Designing a minibinder against NADH dehydrogenase assembly factor 3

Our target is NADH dehydrogenase [ubiquinone] 1 alpha subcomplex assembly factor 3 from Pacificimonas, or possibly one domain of it.

Target sequence: MGLQKADAPDGAKLIAGLRGDRFVADGEARAGAFLIWPDGIADVALDDIAALDERVLAPILELDPPRDVILIGSGAAMAWPNMDVLAALRERGLGPEVMDSRAAARTYNLLVAEDRAIAALILPLR

Starting binder sequence: MKEEKFEELKEKAEKAIKEYASDDVKKLAYSVLKALADMFEMIVSSKLSKEEKEEYNSDLDFFETILKKKLPEPLFKPFKEIFDYLRELIKNN

The predicted pose of the binder on its target:
């Protein structure tokens, strides 16, 4: 279905607003937590940032080129993931940055507009 | 209709991208245009709370600031028209 015919330009995926406590990206208000990067998006099963582990992040850990920054949007308020996960990301050289999800969404859009190798995990605002 | 007007503005922006965008801004322009289409669909499909209106207007201001800085004027102008139209739709929602 056209994988070998990618002549039409595709834009990078951006976060395009809110609907209630859900972020709008890739044509829909995302029902829960999701990963986003310029070329993709993936819903993930994560209700509480404290439960984050590397398996949730799998779609973005091996991207080529490697991400300069991994944004972690913790929801409506700043909250920390398990510190073992942050240490593991740093050991991979993946620069984790934790902030509330609104800040993460804005920072994500900014860095994509600057053509940076970035990915984000975004929890909804609840 | 709102859908016909938005599509007209989107086509105008797409034509401007093909005509005026250098390679280094083309992806950004398409990225924002896709986000604006997503916004349009959300705005017309639902009643927005005061807080949602503020967030959409803030997002539009952010996108406009980025594009004004990075795009040549002939390419920015069609996007400005979309930003203004979406602001009108939000106001009248």
């Amino acid at each position: 279905m056209g994988l070998q015919k990618a002549d039409a330009p595709d834009g990078a995926k951006l976060i395009a607003g809110l609907r209630g406590d859900r972020f709008v990206a890739d044509g829909e208000a995302r029902a829960g937590a999701f990963l986003i990067w310029p070329d993709g998006i993936a819903d993930v099963a994560l209700d509480d940032i404290a439960a984050l582990d590397e398996r949730v992040l799998a779609p973005i850990l091996e991207l080529d080129p490697p991400r300069d920054v991994i944004l972690i949007g913790s929801g409506a308020a700043m909250a920390w993931p398990n510190m073992d996960v942050l240490a593991a990301l740093r050991e991979r050289g993946l620069g984790p940055e934790v902030m509330d999800s609104r800040a993460a969404a804005r920072t994500y859009n900014l860095l994509v507009a600057e053509d940076r190798a970035i990915a984000a995990l975004i929890l909804p605002l609840r | 209709m709102k859908e016909e007007k938005f599509e007209e503005l989107k086509e105008k922006a797409e034509k401007a991208i093909k005509e005026y965008a250098s390679d280094d801004v083309k992806k950004l322009a398409y990225s924002v245009l896709k986000a604006l289409a997503d916004m349009f669909e959300m705005i017309v499909s639902s009643k927005l709370s005061k807080e949602e209106k503020e967030e959409y207007n803030s997002d539009l201001d952010f996108f406009e600031t980025i594009l004004k800085k990075k795009l040549p004027e002939p390419l920015f102008k069609p996007f400005k028209e979309i930003f203004d139209y979406l602001r009108e739709l939000i106001k009248n929602n």

All structures and effects here come from computation, and none has been measured in an experiment.

We begin with S31Y/E55I, and predicted affinity is far lower than for the starting design. The binder's S31, on helix 2, sits against the target loop at G11, A12 and L14 and hydrogen bonds to the A12 backbone. Its E55, on helix 3, touches the target's L18 and forms salt bridges with R102 and R106. The variant cannot be placed reliably, and either crowding by tyrosine or the lost charge could be responsible.

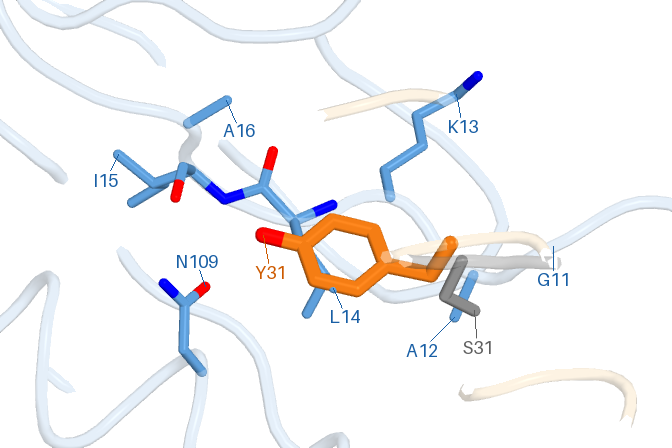
S31Y laid onto the starting pose near the target's G11, A12 and L14, with the old side chain gray, the new one orange and target residues blue. Dashes in these pictures mark polar contacts in a single prediction; the text follows the consensus of the predictions, so the two can differ.

Next comes S31F/K34S, which also scores far below the start. Another ring replaces the small serine, while position 34 gives up the lysine that pairs with the target's D26. Again the model finds no convincing arrangement of the complex.

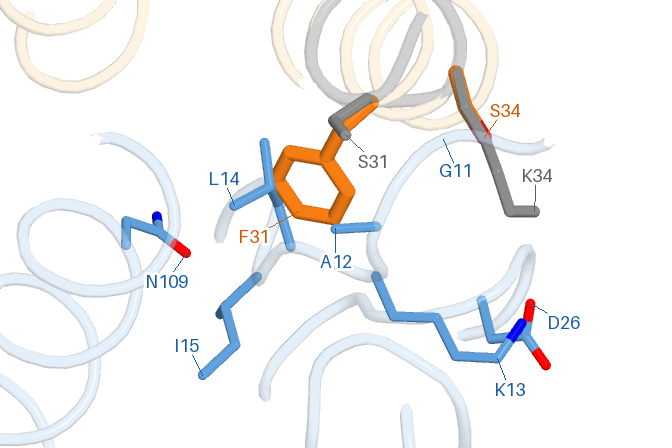
S31F/K34S laid onto the starting pose near the target's A12, L14 and D26.

S31W alone is predicted to be severely damaging. There is no dependable structure to inspect, but this time position 31 is isolated. All the aromatics tried here fare badly, suggesting that the helix lies too close to the target loop to admit a ring. We keep the starting design.

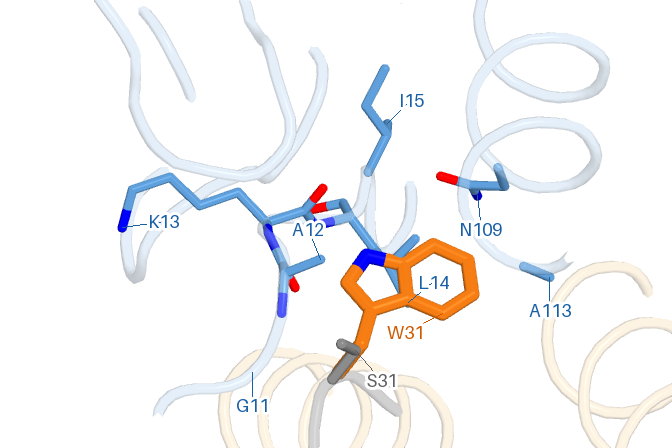
S31W laid onto the starting pose near the target's G11, A12 and L14.

With F62L, predicted affinity is much higher. On helix 3, phenylalanine rests against the target's helical N109 and L110, whereas leucine meets R106 and L110. The binder's E52, D59 and I66 gain contacts with the target's L18, A16 and L110, respectively, although its K34 salt bridge and a hydrogen bond from its Y56 are lost. The smaller side chain may let the helix settle more snugly. This becomes the current lead.

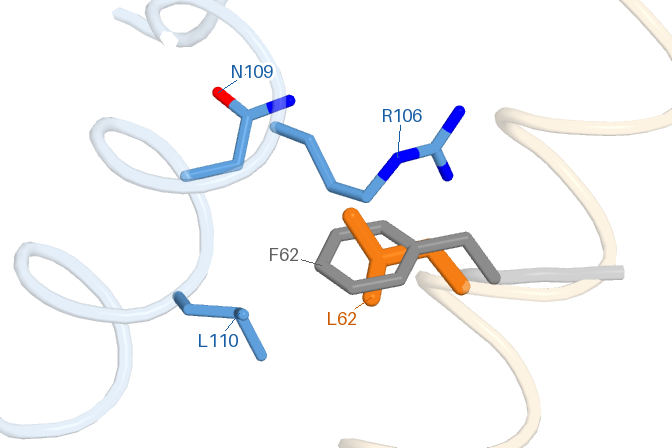
F62L beside the target's R106, N109 and L110.

K34N is computed to be strongly unfavorable. The lysine now only grazes the target's D26 and G27, and asparagine instead hydrogen bonds to the backbone of the target's A6. The binder's Y56 regains its hydrogen bond, but its D38, D59 and L62 lose packing against the target's G27, A16 and R106. Those scattered losses may outweigh the gains, and we keep the lysine.

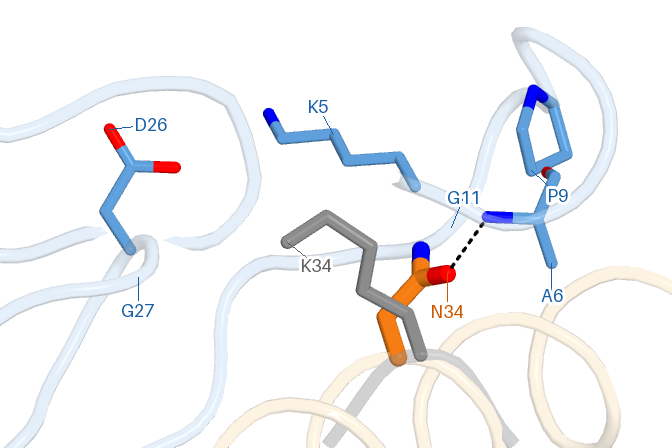
K34N with the target's A6, P9, D26 and G27.

The D59N design is predicted to bind more tightly. Aspartate on helix 3 touches the target strand at A16 and bonds to the G17 backbone; asparagine bonds to the A16 backbone instead. The binder's Y56 now meets the target's A16 and bonds to the L18 backbone, and its K27 pairs with the target's D39, while some packing elsewhere is lost. A neutral amide, able to donate and accept hydrogen bonds, plausibly suits an exposed strand better than a charge does. D59N joins the current lead.

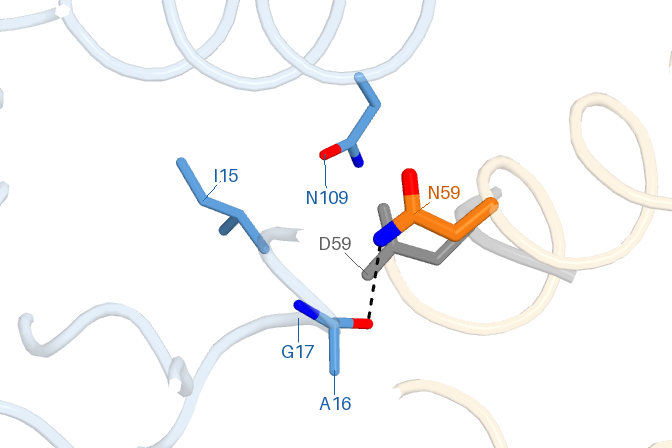
D59N beside the target's I15, A16 and G17.

D38Y scores below the current lead. The aspartate on helix 2 hydrogen bonds to the backbone of the target's G27, and tyrosine trades that bond for packing against D26 and G27. The binder's K34 gains a bond to the target's G11 backbone but also approaches the like-charged K13. This loop seems to prefer the short polar partner, which stays.

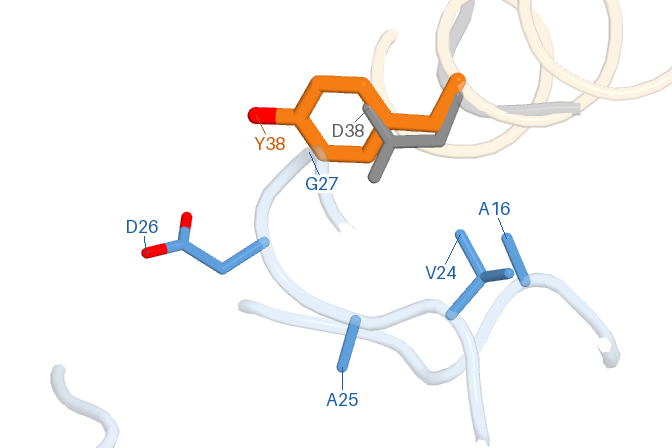
D38Y beside the target's D26 and G27.

S45E leaves predicted affinity about the same. Serine, late in helix 2, only brushes the target's R19, while glutamate forms a salt bridge with it. Water may compete well enough to cancel the benefit, and we do not keep the substitution.

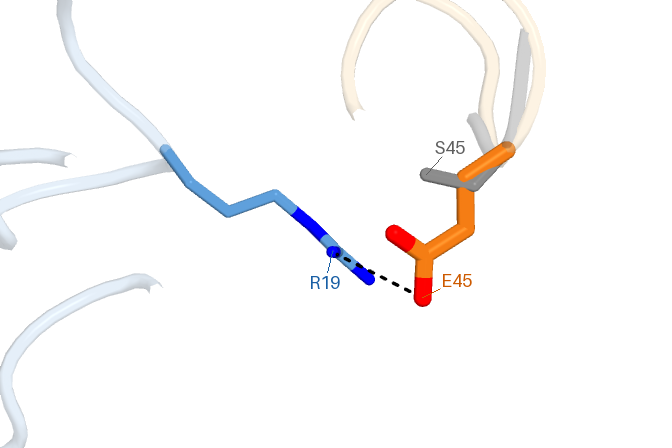
S45E beside the target's R19.

The pair K34N/S58F is predicted to be advantageous. Asparagine now rests against the target's P9. On helix 3, phenylalanine replaces serine's hydrogen bond to the target's R106 with packing, a reasonable match because arginine offers a flat face to a ring. The binder's E55 gains a salt bridge with that arginine, and its N59 adds a bond to the target's I15 backbone. K34N alone scored far lower earlier, so S58F is the tempting explanation, but the background has changed and S58F is never tested alone. Both enter the current lead.

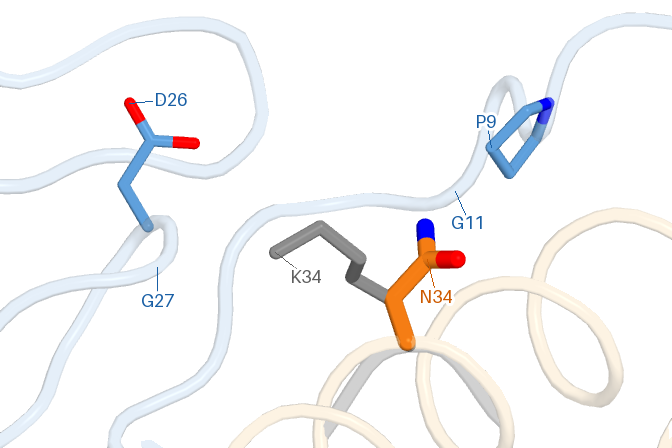
K34N with the target's P9, G11, D26 and G27.

E41R is predicted to be tolerated, without a gain. Glutamate on helix 2 has no lasting contact with the target, while arginine reaches L3 near the target's N terminus. That touch apparently adds little, so the current lead stands.

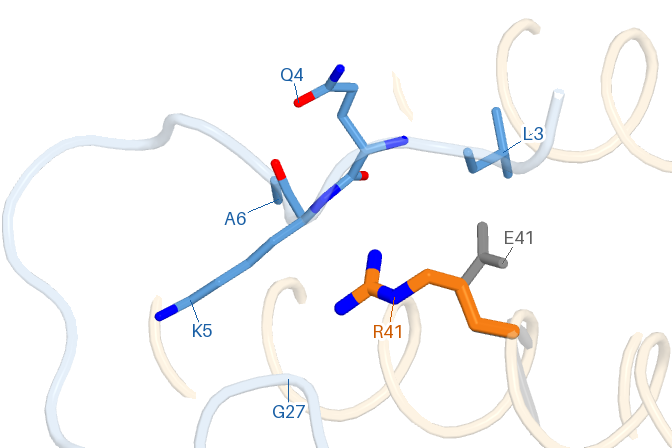
E41R near the target's L3, Q4 and K5.

M42F scores about level with the current lead. Methionine on helix 2 lies against the target's R19, V24 and E28, and phenylalanine keeps these neighbors and adds A29. Either hydrophobic side chain seems to cover this patch adequately, and we retain methionine.

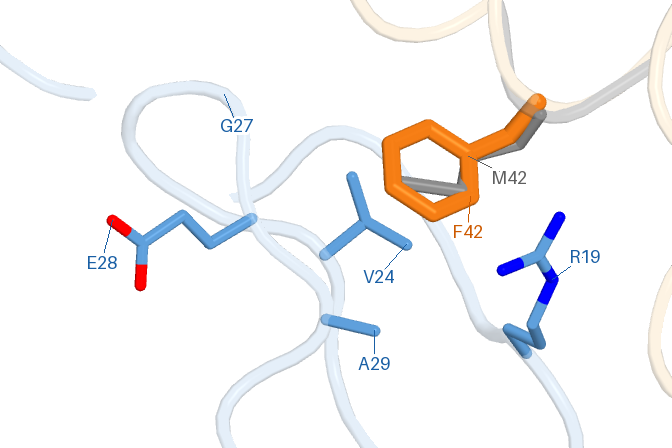
M42F with the target's R19, V24, E28 and A29.

For Y30F/F63H, predicted affinity is far lower. The binder's Y30 only skims the target's D10 and G11, and phenylalanine there makes no consistent contact. Its F63, on helix 3, lies against the target's L14 and N109, but histidine ends up by L3 as the binder adopts a different pose. A more polar ring may fail to hold the original site, though the pair cannot be separated.

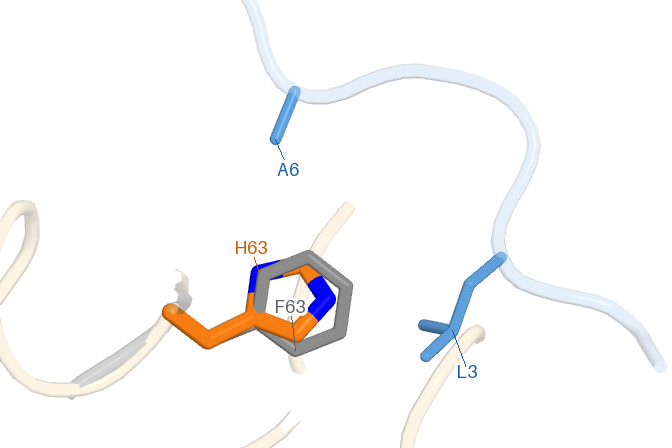
F63H near the target's L3 and A6, with the old binder laid onto the new pose.

E11K/S45E is computed to be neutral. Position 11, on helix 1, stays clear of the target with either charge. At position 45, what is now a serine hydrogen bond to the target's R19 becomes a salt bridge, again without benefit. Neither substitution is carried forward.

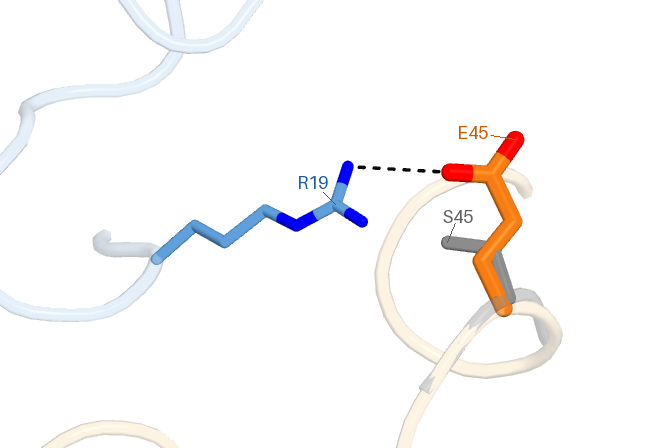
S45E with the target's R19.

The E55D/N59G design is predicted to bind much more weakly. Aspartate preserves the salt bridges to the target's R102 and R106 and the contact with L18, but no longer reaches G17. Glycine forfeits the hydrogen bonds to the target's I15 and A16 backbone, and the binder's M42 loses touch with the target's E28. The missing amide looks the likelier cause, and glycine can also loosen a helix, but neither substitution is isolated.

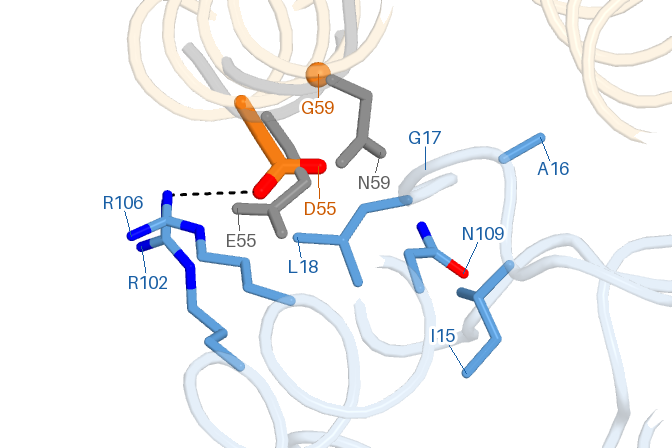
E55D/N59G with the target's I15, A16, G17, R102 and R106.

Y30E/S31G changes predicted affinity very little. Position 30 remains at the fringe of the target loop. Glycine loses serine's packing and its bond to the target's A12, but the backbone of the binder's K27 now bonds to that residue, perhaps compensating. Other contacts shuffle as well. The result fits the idea that smallness matters more than the hydroxyl at position 31. The current lead is unchanged.

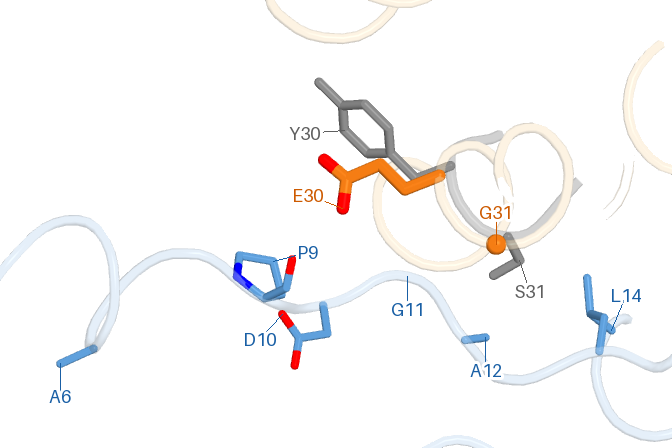
Y30E/S31G beside the target's P9, D10, G11, A12 and L14.

Y30G/A35W is computed to be highly unfavorable. Glycine gives up tyrosine's faint contact with the target. Alanine on helix 2 touches the target's L14, and tryptophan extends to A16 and bonds to the I15 backbone. Yet the binder's K27 loses the target's G11 and A12 and its salt bridge with D39. The large ring may lever this end of the helix away, or glycine may destabilize it.

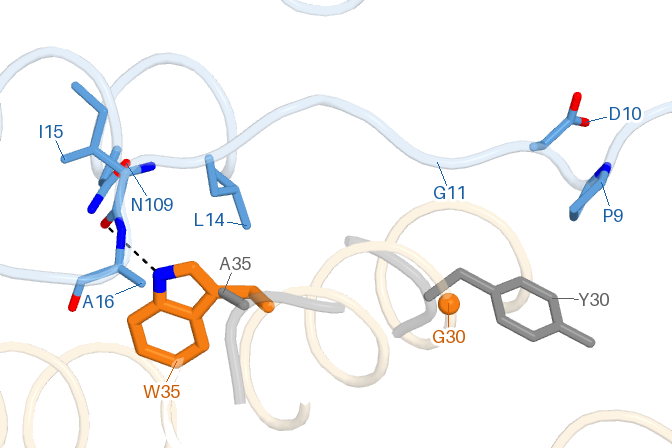
Y30G/A35W with the target's G11, L14, I15 and A16.

E54D makes no real difference to the prediction. Glutamate on helix 3 is only just in reach of the target's R102, and aspartate is similarly marginal to R102 and R106. Length seems unimportant at this edge, and we keep glutamate.

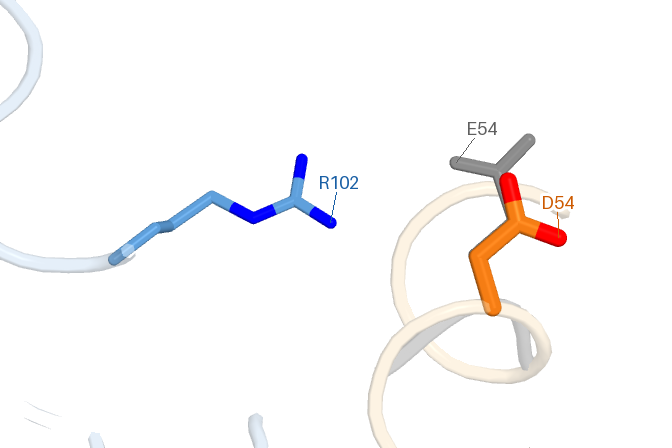
E54D near the target's R102.

Y56F/F63E scores far below the current lead. Tyrosine on helix 3 covers the target's A16 and G17 and hydrogen bonds to the L18 backbone. Phenylalanine lacks the hydroxyl and drifts out of contact as the pose shifts. At position 63, glutamate leaves the target's L14 and N109 and merely grazes A16. Either loss could matter, although both designs that make position 63 more polar move the binder.

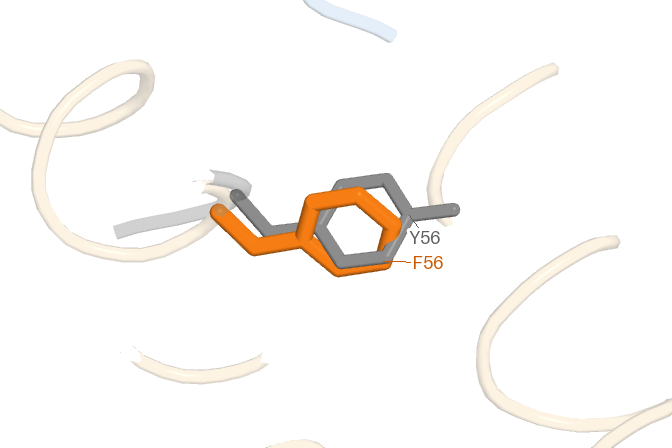
Y56F with the old binder laid onto the new pose and no target residue close enough to draw.

E51D is predicted to bind about as tightly as the current lead. On helix 3, glutamate's slight contacts with the target's L18 and R102 give way to a salt bridge with R102, and the binder's L62 picks up the target's N109. The contacts do not explain why nothing is gained, and the substitution is left out.

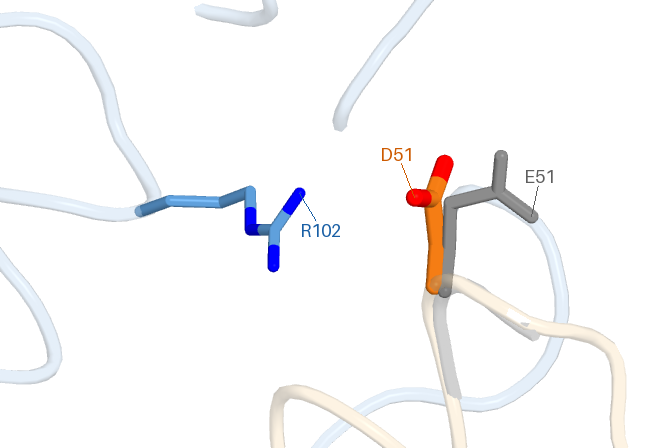
E51D beside the target's R102.

The best design overall is therefore K34N/S58F/D59N/F62L. It scores far above the start, and its interface is modelled with confidence.

Final binder sequence: MKEEKFEELKEKAEKAIKEYASDDVKKLAYSVLNALADMFEMIVSSKLSKEEKEEYNFNLDLFETILKKKLPEPLFKPFKEIFDYLRELIKNN

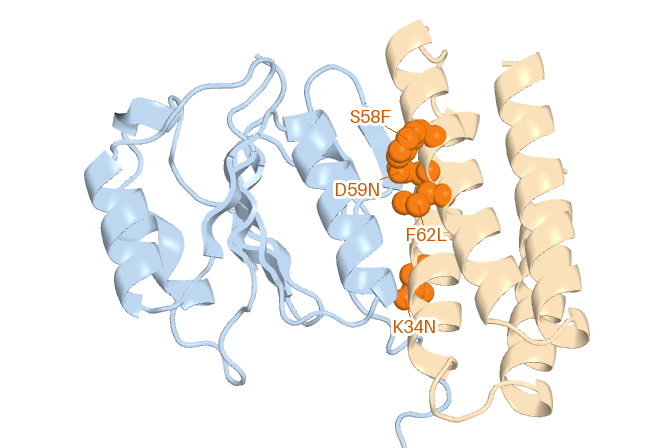
The final complex, with the target pale blue, the binder pale orange and the side chains that differ from the start as orange spheres.

So what does this target want? On the binder's helix 3, the predictions favor leucine over phenylalanine at 62, against the target's L110, and a neutral amide at 59 to bond with the I15 and A16 backbone. They favor phenylalanine at 58 against the target's R106 together with asparagine at 34, though not that asparagine alone. The best models also keep an acid at 55 for the target's R102 and R106, tyrosine at 56 for the L18 backbone, and phenylalanine at 63 against L14, although these are tested only in pairs.

On helix 2, the predictions favor a small residue at 31, aspartate at 38 for the target's G27 backbone, and methionine or phenylalanine at 42. They argue against rings at 31 and 38 and, less directly, against bulk at 35, glycine at 59 and polar residues at 63. Extra salt bridges from 45 or 51 bring no predicted gain. What the predictions favor overall is a close fit, with polar groups placed to meet the target's exposed backbone.